Tuning a minibinder against a Ramlibacter hemerythrin domain

The target is a hemerythrin domain-containing protein from Ramlibacter, modelled with this sequence: MPQQDAITLLDDDHKKVEQLFQDYEKESDRGRKDHIARTIFAELMVHTQIEEEIYYPAFRQKAKDKEALEDAKHEHQEAKQLIRQMESGGVQDAKMKELKKLIEHHVSDERETMFPESRQAGMDLDELGKRLAQRKHELMEHQTV

The starting design is a minibinder of 63 residues: NLEETRRAYLEAIRKYKEAIREYEEAIKAGSPDKTVKMLVVRSQRRKVKKAYEAWMEAKRRAQ

This is the structural model for those sequences.
């Protein structure tokens, strides 16, 4: 029944990706590692898209820390660049480790800066959560065969 | 309150200096971590600015 607010929804995405990175590191079969990595890429592409389309614009309107927003967007671009490199050149453990550290920093920074400010700035987090959930659902349907 | 915000500012300064040191070490080592370490430096710099502003606001309200 309780609709998850925007922060809870986004942080659940973070936890899912964090678990997938752990699964990748525990896996020894190259085919299964490749599948997990591509799952991570898909999850990150959807997650970054809903943040850029819905959460970040709302943050820009209500919150004060425009530099945190700019850094978060930059971090998205760094992550997408790594993903693109592996999509074209193949999944490599070293690049996956680099992507994991980048994502860990990004997630930690959002938890410590943007999420608390979103609560303090009076953003309508329940309404944003509904919009984020709907958009996420739409994007996931397009990824299904 | 005023004293809590002052302590938070000083702690933010300490973390910022540590982030800079770690970035410099990554550069010297030629580490692939240098990109992430620079992102951490940027984040800690922002936290210093925010903590300073909170401390100054607490000073104004205490006057």
């Amino acid at each position: 029944m309780p609709q998850q607010d925007a922060i809870t929804l986004l942080d659940d995405d973070h936890k899912k990706v964090e678990q997938l990175f752990q699964d990748y590191e525990k896996e020894s079969d190259r085919g299964r590692k490749d599948h997990i990595a591509r799952t991570i890429f898909a999850e990150l592409m959807v997650h970054t898209q809903i943040e850029e389309e819905i959460y970040y614009p709302a943050f820009r309107q209500k919150a004060k820390d425009k530099e945190a927003l700019e850094d978060a967007k930059h971090e998205h671009q760094e992550a997408k660049q790594l993903i693109r490199q592996m999509e074209s050149g193949g999944v490599q453990d070293a690049k996956m480790k680099e992507l994991k550290k980048l994502i860990e920093h990004h997630v930690s920074d959002e938890r410590e800066t943007m999420f608390p400010e979103s609560r303090q700035a009076g953003m309508d987090l329940d309404e944003l959560g509904k919009r984020l959930a709907q958009r996420k659902h739409e994007l996931m349907e397009h990824q299904t065969v | 309150n005023l004293e809590e915000t002052r302590r938070a500012y000083l702690e933010a300064i300490r973390k910022y200096k540590e982030a800079i040191r770690e970035y410099e070490e990554a550069i010297k080592a030629g580490s692939p971590d240098k990109t992430v370490k620079m992102l951490v430096v940027r984040s800690q710099r922002r936290k210093v600015k925010k903590a300073y502003e909170a401390w100054m606001e607490a000073k104004r309200r205490a006057q």

The site is mostly helical and rich in acidic side chains, including the target's D65, E67, D71, D109, E112 and E117. Alongside these lie H74, E75, E78, L102 and H105, followed by A94, K95, E98 and K101. The binder meets this surface with its second helix, which holds every position mutated below.

All the structures and outcomes here come from prediction, and none has been measured. Each step mutates the best design so far, the incumbent, and is judged against it.

Step 1 pairs K49M with K50R, and the modelled complex appears far less stable than the incumbent's. In the starting binder, K49 forms a salt bridge with target E67, while K50 bridges to target D65 and E117. Methionine removes one charge and arginine reshapes the other. The variant cannot be placed reliably on the target, so its new contacts are unknown, and neither mutation can be blamed alone.

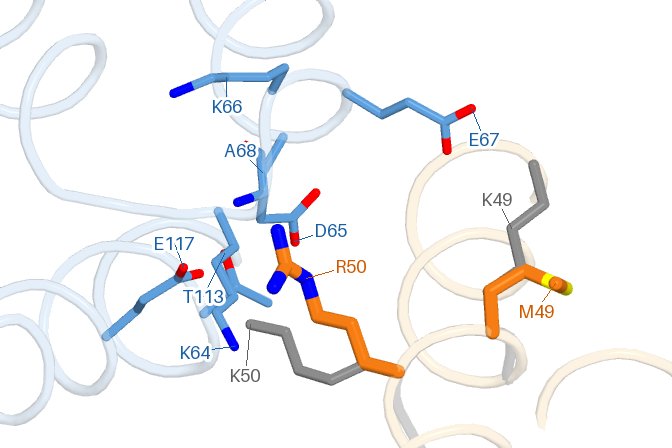
K49M and K50R are overlaid on the earlier pose near target D65, E67 and E117, with old side chains in gray, new ones in orange and target residues in blue. The close-ups each come from a single predicted structure, whose polar contacts are dashed; the text counts only contacts that most of the models share.

Step 2 tries T35R with R46N. One would expect this variant to bind far more weakly than the incumbent. Binder T35 only grazes target E78, but R46 lies against target E67, A68 and D71 and forms salt bridges with D71 and D109. No dependable pose emerges, plausibly because a short, neutral asparagine cannot span those acids.

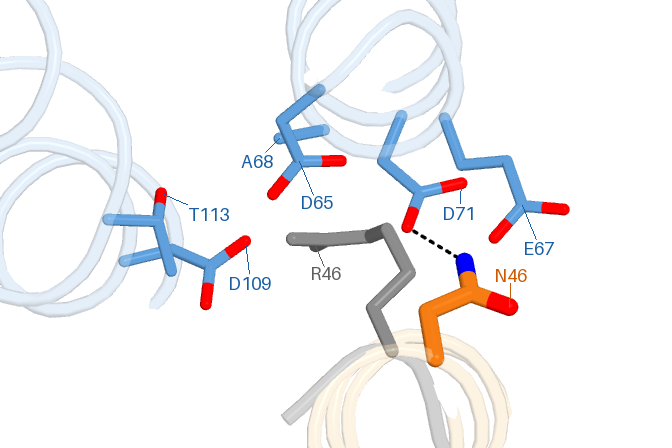
R46N is shown with target E67, A68, D71 and D109.

Step 3 evaluates P32R with K49R, and the result is a tighter predicted binder than the incumbent. Binder P32 has no steady contact, whereas R32 rests on target A94 and forms a salt bridge with E98, despite the like charge of target K95 nearby. R49 keeps the bridge to target E67. The added contacts suggest that R32 supplies the gain, though the mutations are not tested separately. Both carry forward.

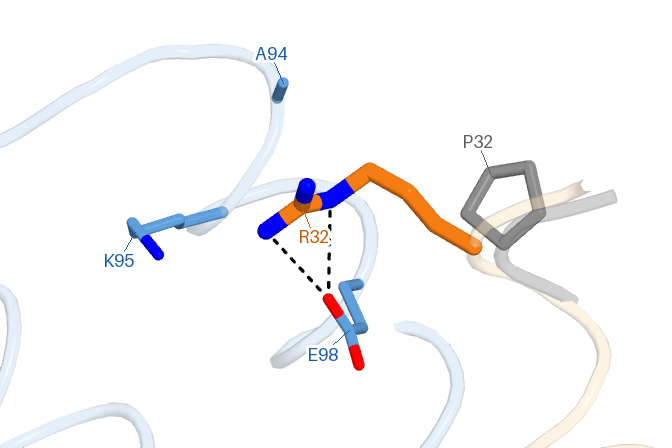
P32R is shown with target A94, K95 and E98.

With L39F and S43R in step 4, the modelled complex appears more stable than the incumbent's. Binder L39 touches target E75 and H105, and the broader phenylalanine ring also reaches H74, E78 and L102. Binder S43 donates a hydrogen bond to target D109. Its replacement, R43, lies along target H105 and D109, hydrogen bonds to S108 and forms a salt bridge with E112. Nearby, binder V36 gains contact with target H105 as binder V40 loses it. Either mutation could explain the gain, and both enter the incumbent.

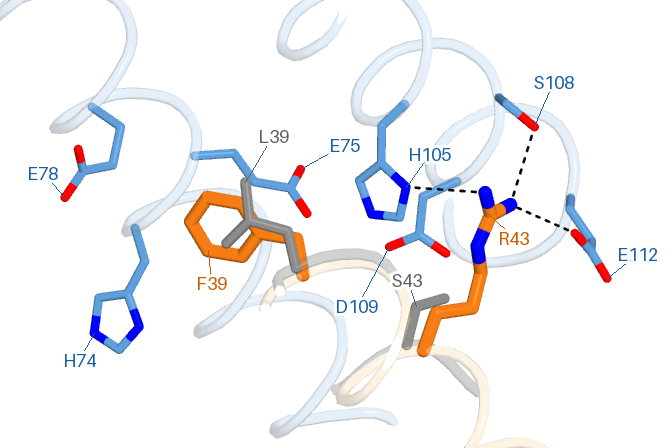
L39F and S43R are shown with target H74, E75, E78, H105, S108, D109 and E112.

Step 5 combines R32Y and R46V, which one would expect to weaken binding greatly relative to the incumbent. Neither new side chain is charged, so neither can replace the salt bridges from binder R32 to target E98 or from binder R46 to target D71 and D109. That loss may be why the prediction finds no convincing arrangement. The incumbent stays.

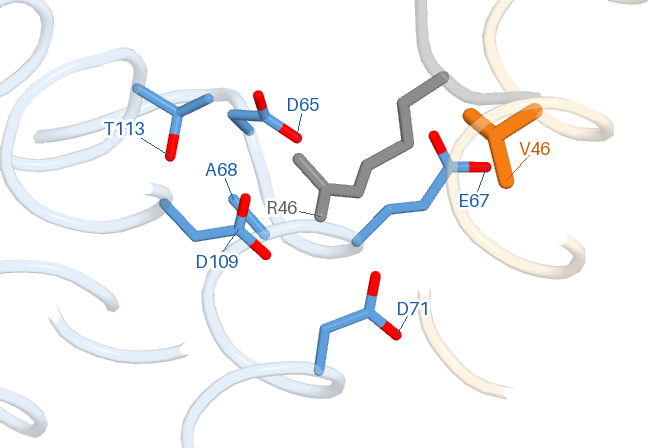
R46V is shown with target E67, A68, D71 and D109.

Step 6 tests F39Y alone and yields a far looser predicted binder than the incumbent. Tyrosine keeps the ring's contacts with target H74, E75, E78 and H105, but it loses L102 and picks up D71. Binder V40 regains target H105. Perhaps the added hydroxyl is costly to bury or draws the ring away from the leucine, but these modest contact changes do not fully explain so large a drop.

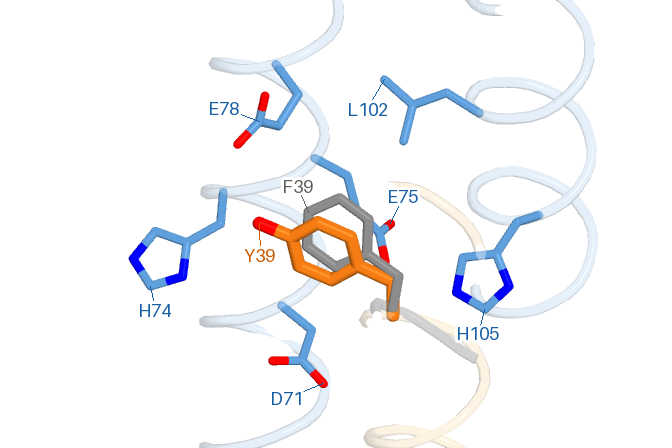
F39Y is shown with target D71, H74, E75, E78, L102 and H105.

Carrying D33S and F39S in step 7, the computed complex appears far less stable than the incumbent's. Binder D33 normally forms a salt bridge with target K101, and F39 covers the patch around target L102 and H105. Serine offers neither the charge nor the bulk for those roles. The variant has no trustworthy pose, and both losses may contribute.

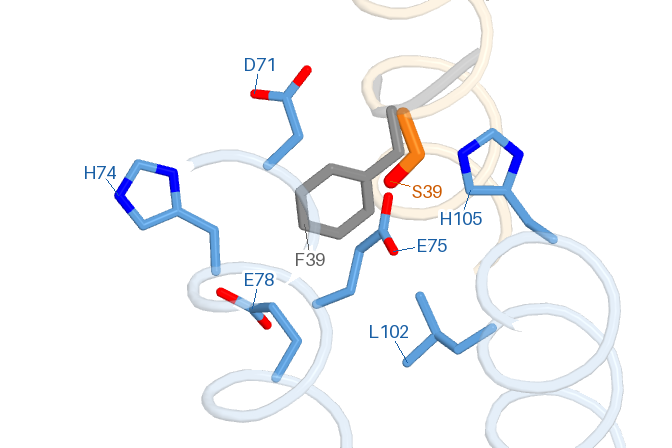
F39S is overlaid on the earlier pose near target H74, E75, E78, L102 and H105.

Step 8 makes F39V, and one would expect it to bind more weakly than the incumbent. Of the target residues under the ring, valine reaches only E75. The neighbours adjust: binder R42 trades its salt bridge with target D71 for one with E78 and touches H74, while binder V40 replaces R43 against target H105. Hydrophobic character alone seems insufficient here, probably because valine is too short to cover the patch.

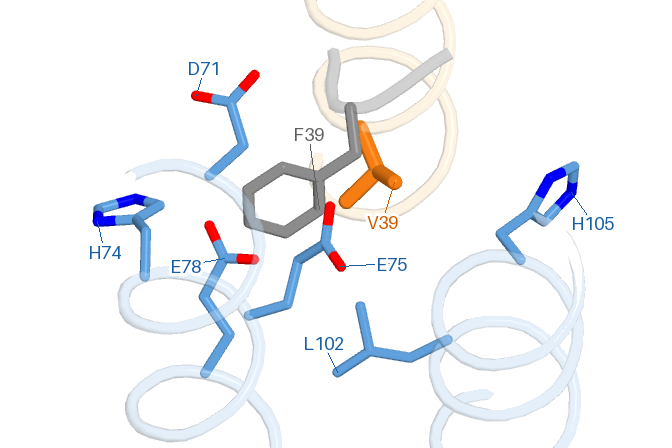
F39V is shown with target H74, E75, E78, L102 and H105.

Step 9 evaluates the reversion R43S, and the result is a tighter predicted binder than the incumbent. The arginine's contacts with target H105, S108, D109 and E112 give way to serine's hydrogen bond with D109. Elsewhere, binder V40 returns to target H105 and binder R45 gains a salt bridge with target E67. The smaller residue may let the helix settle more comfortably, and S43 carries forward. This design differs from the step 3 incumbent only by L39F, which isolates phenylalanine as a benefit in its own right.

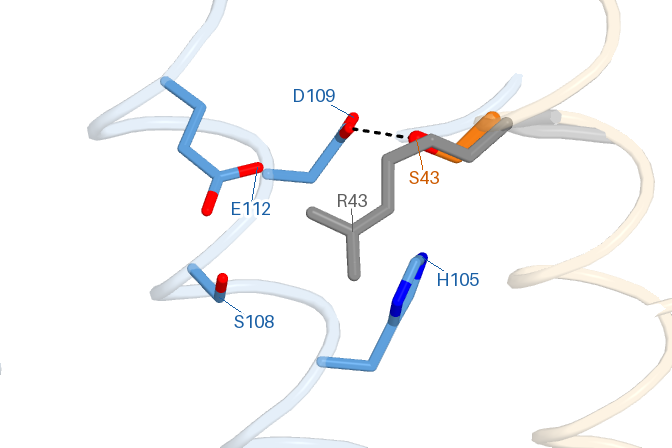
R43S is shown with target H105, S108, D109 and E112.

With R46Y and R49K in step 10, the modelled complex appears far less stable than the incumbent's, and its geometry is uncertain. Lysine at binder position 49 pairs with target E67 in the starting design, just as arginine does now. Suspicion therefore falls more on tyrosine, which cannot form R46's salt bridges with target D71 and D109, although this pair of mutations cannot prove it.

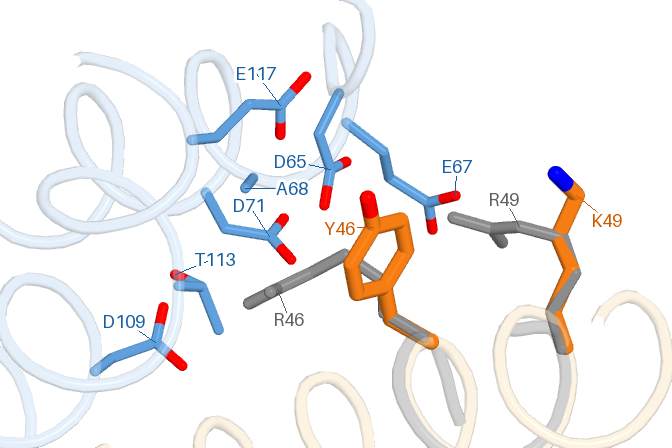
R46Y and R49K are overlaid on the earlier pose near target E67, A68, D71 and D109.

Step 11 joins D33G to F39L, and one would expect far weaker binding than the incumbent's. Glycine loses the salt bridge with target K101 and makes no lasting contact, while leucine shrinks the ring's footprint to target E75 and H105. Binder R32 also loses target A94 and E98, and binder V36 loses target H105. That whole end of the helix seems to loosen, perhaps helped by glycine's low helix propensity.

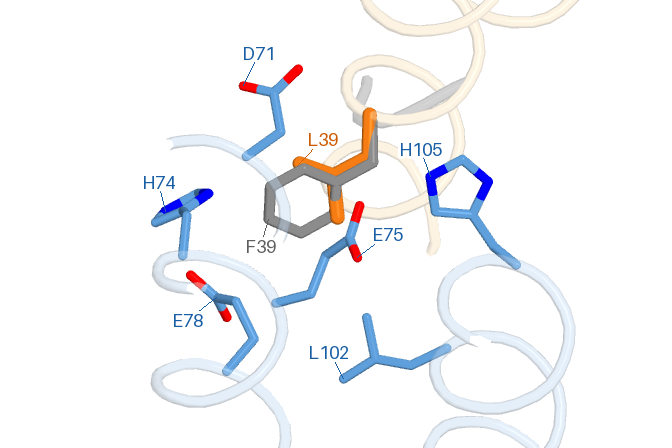
F39L is shown with target H74, E75, E78, L102 and H105.

Step 12 tests V36I with R42D and gives a far looser predicted binder than the incumbent. Binder V36 nestles against target K101, L102 and H105, and binder R42 forms a salt bridge with target D71. Aspartate would set one negative charge against another, and isoleucine might crowd its neighbours. Without a reliable pose, both explanations remain inferences.

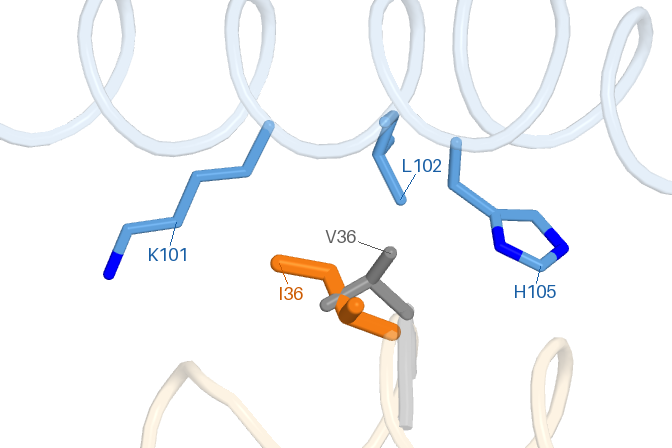
V36I is shown with target K101, L102 and H105.

Carrying R42I and R46S in step 13, the computed complex appears far less stable than the incumbent's. Both binder arginines pair with target D71, and R46 also reaches target D109. The neutral replacements leave no well-defined docking, consistent with this acidic stretch needing positive partners.

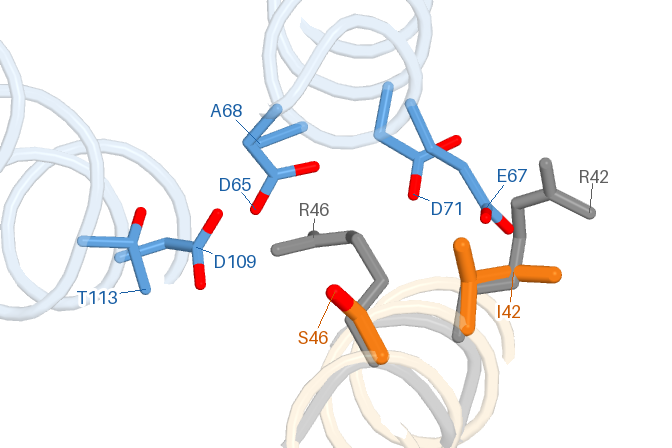
R42I and R46S are overlaid on the earlier pose near target E67, A68, D71 and D109.

Step 14 brings S43M and E53K, a variant expected to bind far more weakly than the incumbent. Methionine cannot reproduce serine's hydrogen bond to target D109, while binder E53 has no steady target contact to lose. A penalty for bulk at position 43 would agree with step 9. However, the charge reversal at 53 could matter too, and there is no credible pose to decide between them.

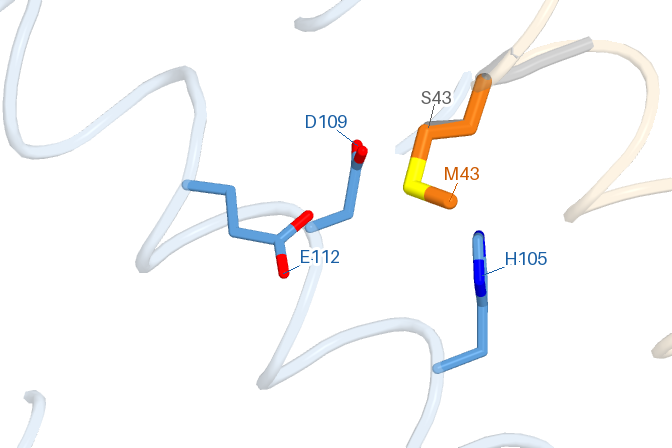
S43M is overlaid on the earlier pose near target H105, D109 and E112.

Step 15 evaluates R46W alone, and the result is a far looser predicted binder than the incumbent, with no settled position on the target. Tryptophan has ample surface to offer target E67 and A68, but no charge for D71 and D109. Changing binder R46 is thus enough to disrupt the modelled interface, probably because the position needs arginine's combination of reach and positive charge.

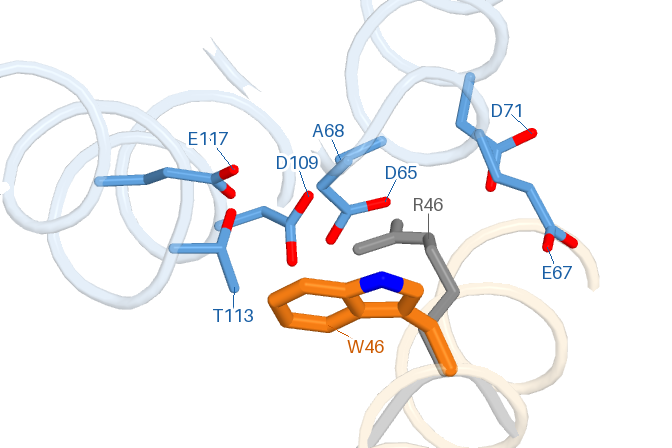
R46W is overlaid on the earlier pose near target E67, A68, D71 and D109.

With F39L and R46E in step 16, the modelled complex appears far less stable than the incumbent's. Leucine covers less of the target than phenylalanine in the earlier models, and glutamate would face target D71 and D109 with a repelling charge. Both may hurt, but the placement is too uncertain to reveal new contacts.

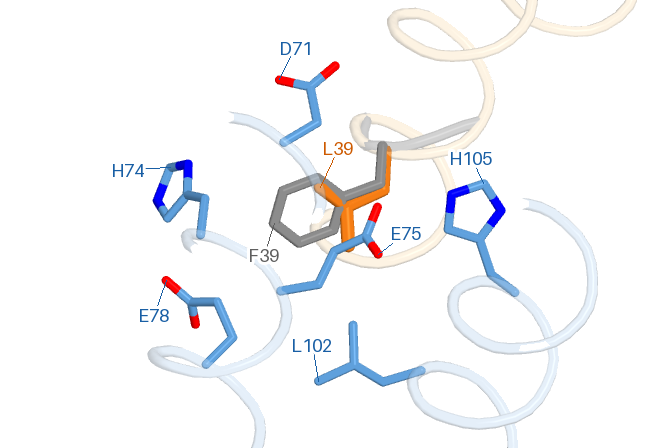
F39L is overlaid on the earlier pose near target H74, E75, E78, L102 and H105.

The best design overall comes from step 9 and differs from the start by P32R, L39F and K49R. It is predicted to bind far better than the starting design, and its interface is modelled with confidence.

Its sequence is: NLEETRRAYLEAIRKYKEAIREYEEAIKAGSRDKTVKMFVVRSQRRKVRKAYEAWMEAKRRAQ

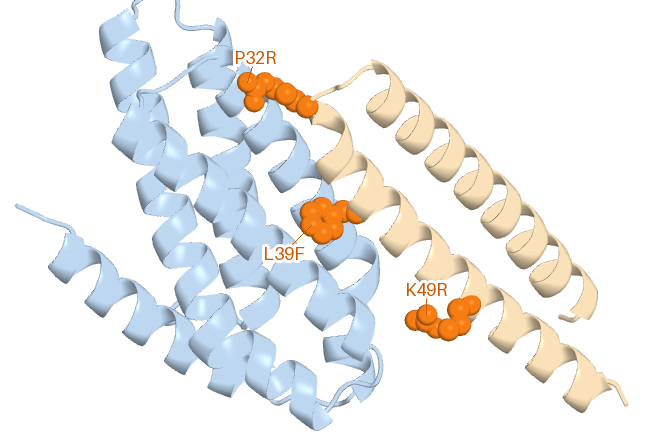
The whole final complex is shown with the target in pale blue, the binder in pale orange and the side chains that differ from the start as orange spheres.

For this target, the predictions favor a helix that lays positive side chains along the acidic surface. Binder R46, spanning target D71 and D109, has the strongest support: every variant that replaces it fares far worse, though only tryptophan is tested alone. Around it, binder R42 pairs with target D71, R45 and R49 with target E67, K47 with target E112, and K50 with target D65. Their individual contributions are less certain.

At binder position 39, the predictions favor phenylalanine, which covers target H74, E75, E78, L102 and H105, with binder V36 and V40 packing alongside. Leucine, valine and even tyrosine all do worse. At position 43, a small serine bonded to target D109 beats an arginine with more contacts of its own. Near the start of the helix, the favored design matches charges, with binder R32 against target E98 and binder D33 against target K101. The changes to avoid, by these predictions, are removing or reversing the positive charges that face the acids, shrinking or hydroxylating the ring at 39, and adding bulk at 43.